# A minibinder for the ascorbate-specific PTS system EIIA component

The target is the ascorbate-specific PTS system EIIA component from Bacillales.

Target sequence: MLHELITRDTIVLKEEVRNWKEAIQYASEPLLKKGWIEPEYVKAMIHIIETLGPYVVLTPHVAIAHARPDAGVNRLSMSLLRLKKSVSFGRGQEVHLIIILAAIDQKLHLHALSDLSQLLSEEKNIERMIHTEKIEEIEELIHQYSRKQCN

Starting binder: MKKPITPEEIIEIIARHSRKIRYPDDDEAKKNLKILFGLLYMIAKIFDMDKEEFEELMEEFTEIYLENQ

Predicted structure:
Amino acid sequence: MLHELITRDTIVLKEEVRNWKEAIQYASEPLLKKGWIEPEYVKAMIHIIETLGPYVVLTPHVAIAHARPDAGVNRLSMSLLRLKKSVSFGRGQEVHLIIILAAIDQKLHLHALSDLSQLLSEEKNIERMIHTEKIEEIEELIHQYSRKQCN
Amino acid sequence: MKKPITPEEIIEIIARHSRKIRYPDDDEAKKNLKILFGLLYMIAKIFDMDKEEFEELMEEFTEIYLENQ
Repeated sequence: MLHELITRDTIVLKEEVRNWKEAIQYASEPLLKKGWIEPEYVKAMIHIIETLGPYVVLTPHVAIAHARPDAGVNRLSMSLLRLKKSVSFGRGQEVHLIIILAAIDQKLHLHALSDLSQLLSEEKNIERMIHTEKIEEIEELIHQYSRKQCN
Repeated sequence: MKKPITPEEIIEIIARHSRKIRYPDDDEAKKNLKILFGLLYMIAKIFDMDKEEFEELMEEFTEIYLENQ
């Protein structure tokens, strides 16, 4: 469930960062504090971004970072950093939302990724997450897109 | 030694499984598929998947995608 992975404890709201490496570091902080990832995993993600470049930006404004679990993943986890002012990921790509994915195997929680994709497919959701002053609004959107049971 | 899946094989496998869904004609549905293709491509590259591994991944994603329609 997406809402079990991206929680209030793993959502980070900031005004801005200096560069995309700092964005990855800030986005990783909640997972590092919980011991769910190791510092080596942060280094691995930065290396992947330097190597793959264009693939980490999923859609305008949004990047996802992940690496192999043997680089230092102790628990399946995700975090979200929201920047009010964008940061450049190079090649004209400006990003406000940085998602960390720490998967424990090659088959992540595919339901969570499908839910995330649906959330991100609506521009108004992205705009709302970028501009909100309330972490609760981000939590509500995530809950809305997490495999809801029929009423 | 396994052979990593090629971009051409990724596209072919995605196209085959996409036949199980109605071709999207609205911008939101097209964007959702584009995001999903990007995620699947990153997973394939990060985990050095072969063709058979990617086929299994794609089957599972297609089932989840149809559940969410």

All structures here, and the effect of each mutation on binding, are computed predictions rather than measurements.

## Along the binder's second helix

Does lysine in place of the binder's Leu36, which rests against the target's Ser117, compromise predicted recognition?

Result: Yes, recognition is compromised, and the starting design remains the parent. No reliable binding pose emerges. A charged side chain is probably costly in a spot that seems to be partly buried.

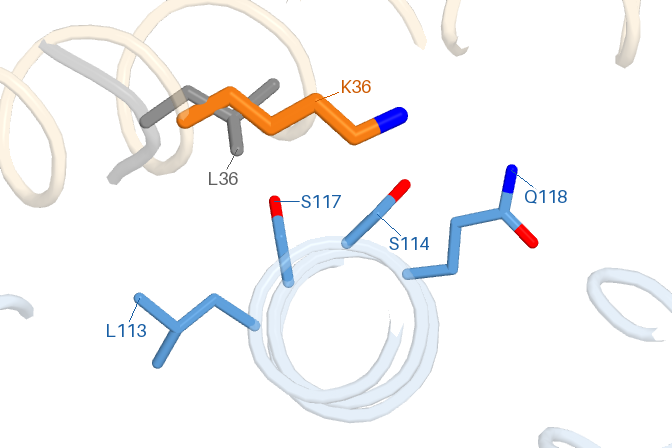
Lysine in place of Leu36 near the target's Leu113, Ser114, Ser117 and Gln118, with the old side chain gray, the new one orange and target residues blue. The close-ups each come from a single predicted structure, whose polar contacts are dashed; the text counts only contacts that most of the models share.

Is the binder improved by methionine in place of Lys31? This lysine hydrogen-bonds to the target's Thr59, touches Ser121 and forms a salt bridge with Glu123.

Result: It appears not; predicted binding hardly changes, so the parent stays. Methionine keeps only the Ser121 contact, suggesting that the lysine's polar interactions contribute little.

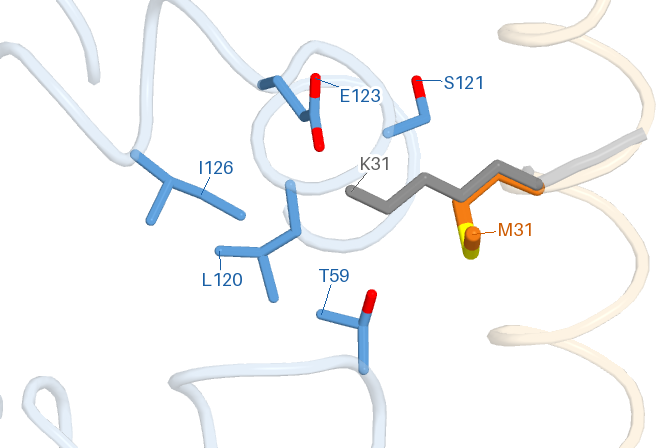
Methionine in place of Lys31, with the target's Thr59, Ser121 and Glu123.

Should we expect binding to hold, rise or fall with methionine in place of Ile46 and glutamate in place of Asp48? Ile46 sits against the target's Ile48, His66, Ala67 and Arg68, while Asp48, in the following loop, grazes Arg68.

Result: Binding is likely to fall, and both mutations are dropped. Glu48 forms a salt bridge with the target's Arg68, but Met46 touches only His66 and Leu101. Losing the branched side chain's fit may outweigh the new charge pair, though neither mutation is tested alone.

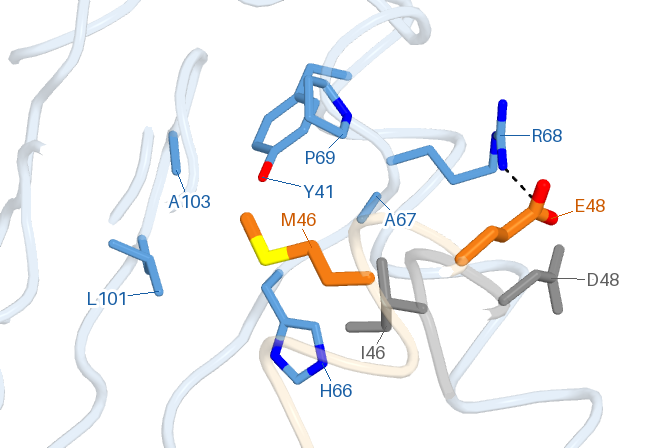
Methionine in place of Ile46 and glutamate in place of Asp48, near the target's His66, Ala67, Arg68 and Leu101.

Does tyrosine in place of Ile35, which nestles among the target's Leu58, Thr59, Ser117 and Leu120, compromise modelled recognition?

Result: Yes, recognition suffers, and the parent stands. The candidate has no dependable pose, perhaps because a flat ring with a polar group fits this hollow poorly.

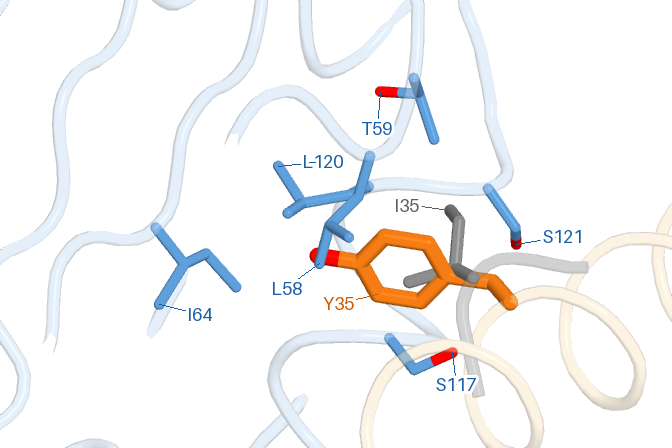
Tyrosine in place of Ile35, among the target's Leu58, Thr59, Ser117 and Leu120.

Is the binder improved by threonine in place of Lys31, the residue that reaches the target's Thr59, Ser121 and Glu123?

Result: It appears not; predicted binding is about the same, and lysine stays. Like methionine, threonine touches only Ser121, so neither length nor charge seems essential here.

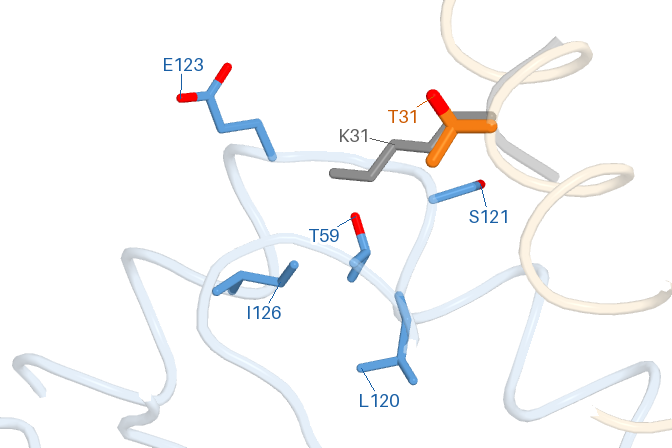
Threonine in place of Lys31, with the target's Thr59, Ser121 and Glu123.

## Around the end of the second helix

Is a candidate with leucine in place of Phe47 and lysine in place of Met49 expected to keep, gain or lose binding? Phe47 lies against the target's Pro69, Asp105 and Gln106, and Met49, in the loop, also meets Gln106.

Result: It is likely to lose a great deal, and is set aside. No convincing pose is found. Removing the aromatic ring is a plausible cause, but the new charge at position 49 could also be responsible.

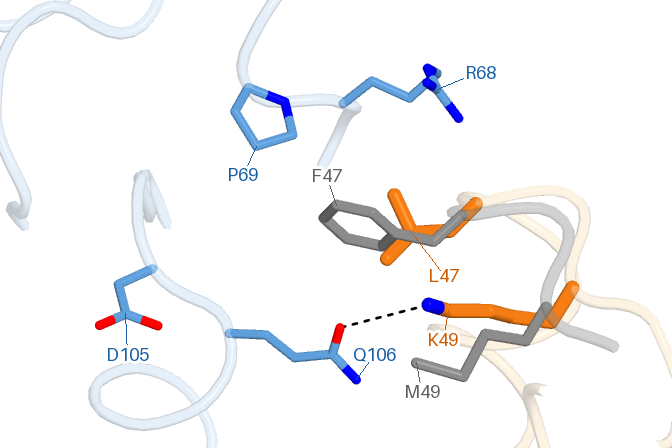
Leucine in place of Phe47 and lysine in place of Met49, near the target's Pro69, Asp105 and Gln106.

Does tryptophan in place of Phe47, the ring against the target's Pro69, Asp105 and Gln106, compromise predicted recognition?

Result: No, recognition improves greatly, and this candidate becomes the parent. Trp47 contacts the target's Pro69, Ala103, Gln106 and Leu108. Its side chain hydrogen-bonds to the backbone of Ala67, and its own backbone bonds to Arg68. The larger ring probably fills the space between these target loops better, while supplying an NH donor that phenylalanine lacks.

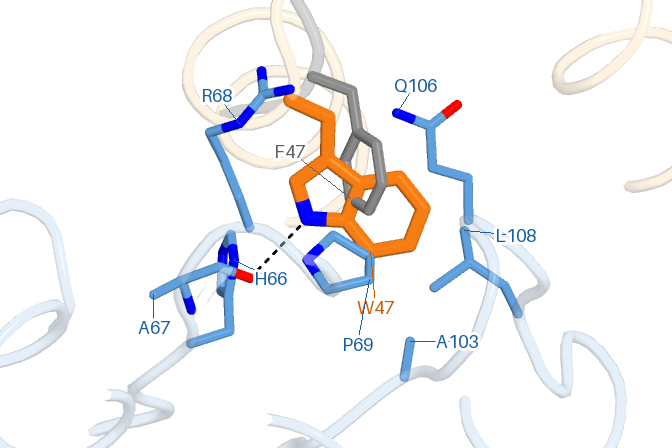
Tryptophan in place of Phe47, with the target's Ala67, Arg68, Pro69, Ala103, Gln106 and Leu108.

Is the new parent improved by glycine in place of Met42 and glutamine in place of Ile43? Met42 leans on the target's Tyr55, and Ile43 on His66 and Leu108.

Result: It appears not; predicted binding worsens, and neither mutation is kept. Gly42 makes no lasting contact, while Gln43 hydrogen-bonds to the target's His109 and the backbone of Gln106. Trp47 also loses its contact with Leu108. Reduced hydrophobic packing or a glycine-weakened helix could explain the decline.

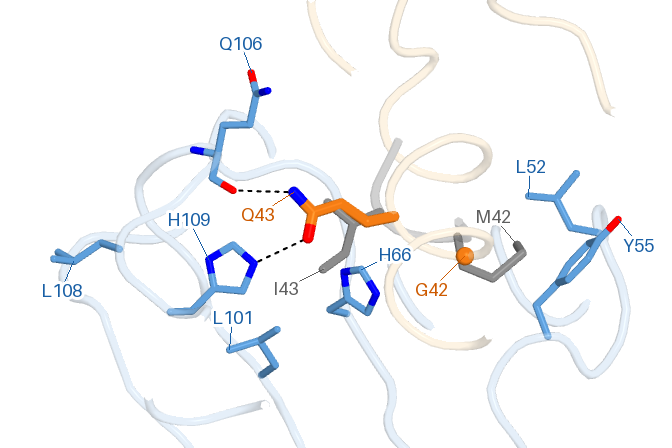
Glycine in place of Met42 and glutamine in place of Ile43, near the target's Tyr55, His66, Gln106, Leu108 and His109.

## The edges of the interface

What is expected of arginine in place of Lys31, which in this parent hydrogen-bonds to the target's Thr59 and touches Ser121: binding kept, gained or lost?

Result: It is likely to be kept, and the parent is unchanged. Arg31 hydrogen-bonds to the backbone of Ser121 and forms a salt bridge with Glu123. Water may compete for these partners, which would explain why such different side chains fare alike.

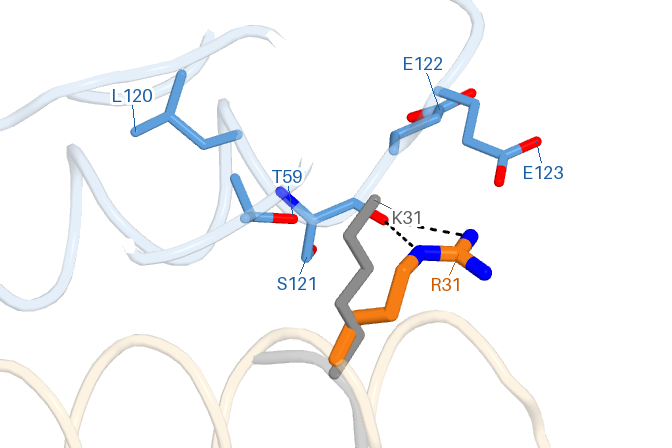
Arginine in place of Lys31, with the target's Thr59, Ser121 and Glu123.

Do phenylalanine in place of Ile64 and tryptophan in place of Asn68, both on the third helix, compromise predicted recognition? Ile64 touches the target's Leu110 and His111, while Asn68 only brushes Ser114 and Gln149.

Result: No, recognition is essentially unaffected, and the pair is not adopted. Phe64 adds a contact with the target's Ser114, and Trp68 reaches His111, Arg147 and Gln149. The extra contacts bring no evident benefit, possibly because this edge is exposed.

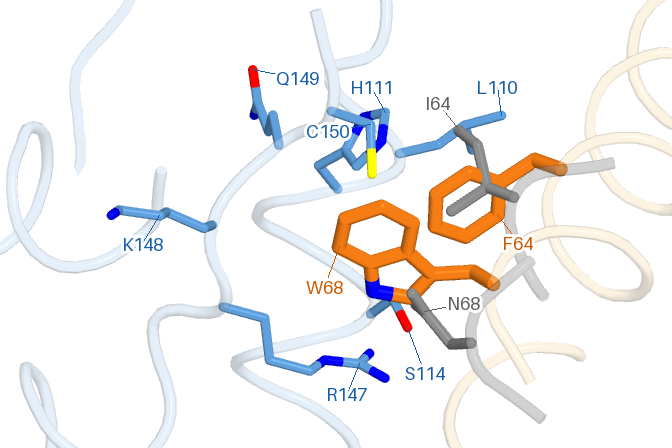
Phenylalanine in place of Ile64 and tryptophan in place of Asn68, near the target's Leu110, His111, Ser114, Arg147 and Gln149.

## Back along the second helix

Is the binder improved by proline in place of Trp47, which bonds to the target's Ala67 and Arg68 and lies against Pro69, Ala103, Gln106 and Leu108?

Result: It appears not; predicted binding worsens sharply, so tryptophan stays. Of those interactions, proline retains only the backbone hydrogen bond to Arg68. This points to the ring as the important part, although proline may also distort the helix end.

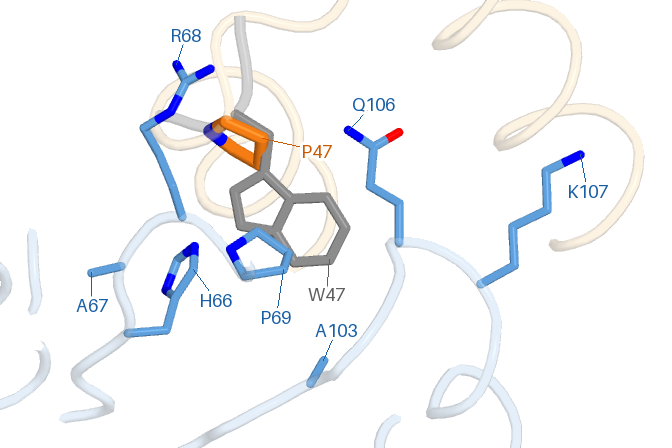
Proline in place of Trp47, with the target's Ala67, Arg68, Pro69, Ala103 and Gln106.

Is binding expected to hold, rise or fall with arginine in place of Lys31 and proline in place of Gly38? Lys31 meets the target's Thr59 and Ser121, and Gly38 only just reaches Leu58.

Result: It is likely to fall, and the parent stands. Arg31 bonds to the target's Ser121 backbone and pairs with Glu122, while Pro38 still merely skims Leu58. Arginine alone is neutral in this parent, so proline is the probable culprit, breaking the backbone hydrogen bonding in mid-helix.

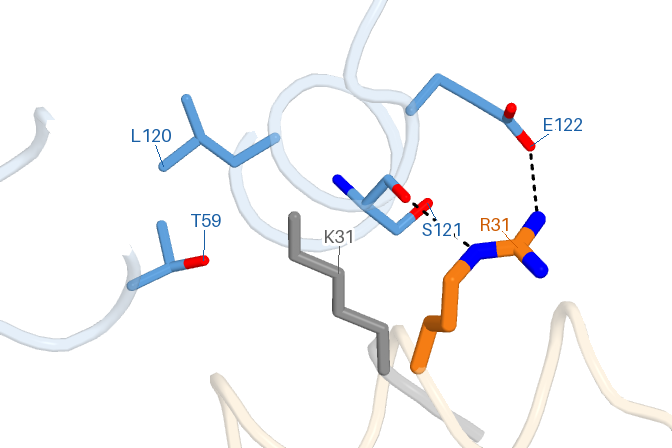
Arginine in place of Lys31, with the target's Thr59, Ser121 and Glu122.

Does arginine in place of Leu40, which has only a glancing contact with the target's Leu110, compromise modelled recognition?

Result: Yes, severely, and the candidate is discarded. It yields no trustworthy pose. So slight a contact does not explain the loss; the leucine may support the binder's own fold, or the charge may sit badly near a hydrophobic surface.

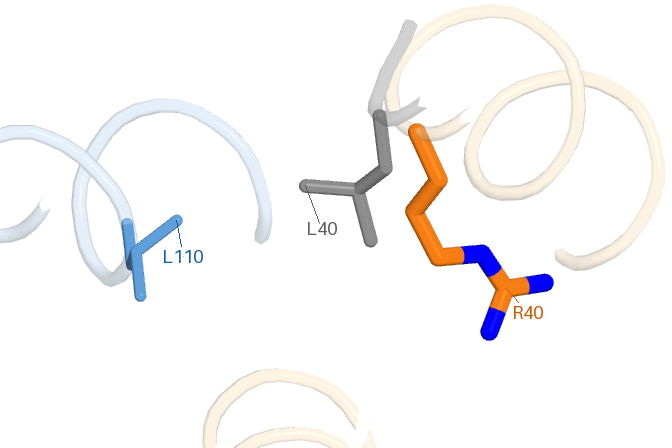
Arginine in place of Leu40, beside the target's Leu110.

Is the binder improved by threonine in place of Glu28 and histidine in place of Ile35? Glu28 sits against the target's similarly charged Glu122, and Ile35 touches Thr59, Ser117 and Leu120.

Result: It appears not; predicted binding weakens, and both are dropped. Thr28 removes the like-charge pairing and touches the target's Ser121 and Glu122. His35 meets Leu58 and Thr59 but loses Ser117 and Leu120. The tyrosine result makes a poorly fitting ring at position 35 the likelier cause, though this pair cannot prove it.

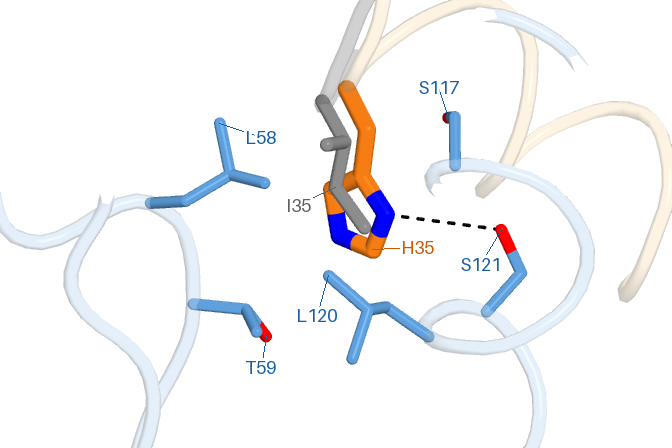
Histidine in place of Ile35, among the target's Leu58, Thr59, Ser117 and Leu120.

## The target's Leu110 and His66 surfaces

Is a candidate with arginine in place of Glu60 and glutamine in place of Phe61 expected to keep, gain or lose binding? From the third helix, Glu60 rests on the target's Leu110, which Phe61 scarcely reaches.

Result: It is likely to gain, and becomes the parent with Trp47 retained. Both new side chains lie against Leu110, and Gln61 hydrogen-bonds to its backbone. The binder's Leu36 and Leu39 also gain contacts with the target's Leu113 and Ile64, respectively, and its Asn68 bonds to Ser114. The helices may be seated more snugly, but neither mutation can be credited alone.

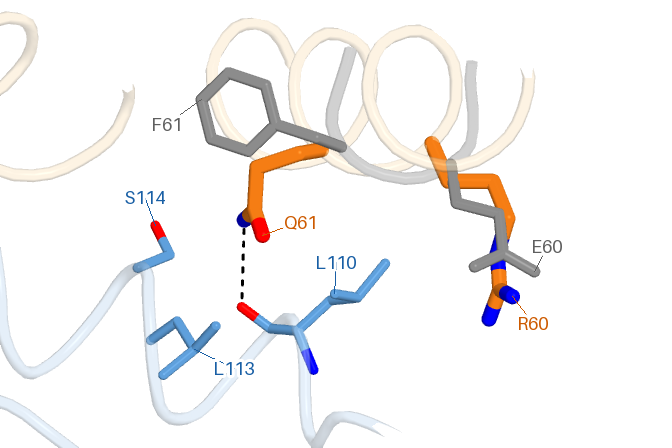
Arginine in place of Glu60 and glutamine in place of Phe61, near the target's Leu110, Leu113 and Ser114.

Does valine in place of Ile46, which now touches the target's Ile48, Tyr55, His66 and Ala67, compromise predicted recognition?

Result: No, recognition is about the same, and isoleucine stays. Valine gives up Tyr55 but keeps the others, suggesting that a compact branched side chain is enough.

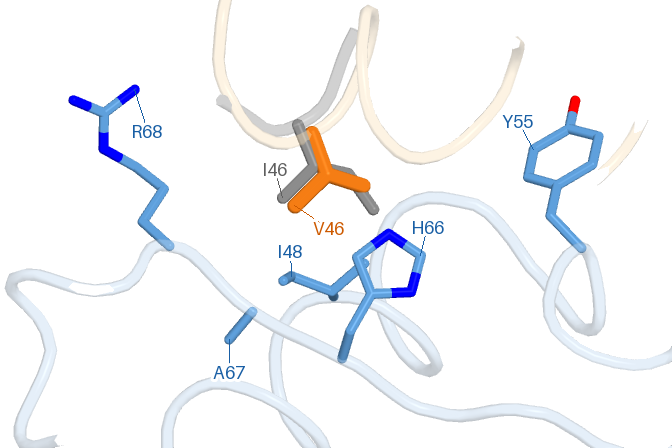
Valine in place of Ile46, with the target's Ile48, Tyr55, His66 and Ala67.

## What this target wants

The best design carries Trp47, Arg60 and Gln61. It is predicted to bind far better than the starting design, with a confidently modelled interface.

Final binder: MKKPITPEEIIEIIARHSRKIRYPDDDEAKKNLKILFGLLYMIAKIWDMDKEEFEELMERQTEIYLENQ

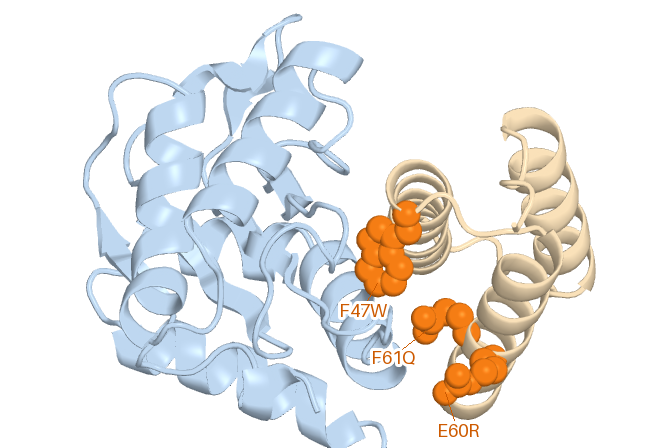
The final complex, with the target pale blue, the binder pale orange and the side chains that differ from the start as orange spheres.

Above all, the predictions favor tryptophan at binder position 47, filling the space by the target's Pro69, Ala103, Gln106 and Leu108 and bonding to the Ala67 backbone. Behind it, they favor a hydrophobic face on the second helix: Ile35, Leu36, Leu40, probably Met42 and Ile43, and isoleucine or valine at 46. On the third helix, they favor Arg60 and Gln61 together, long polar side chains that cover the target's Leu110, with glutamine bonding to its backbone.

Binder position 31 tolerates varied side chains, and added bulk at 64 and 68 brings no predicted gain. The predictions argue against positive charge at 36 or 40, polar rings at 35, proline within the second helix and giving up the large aromatic side chain at 47.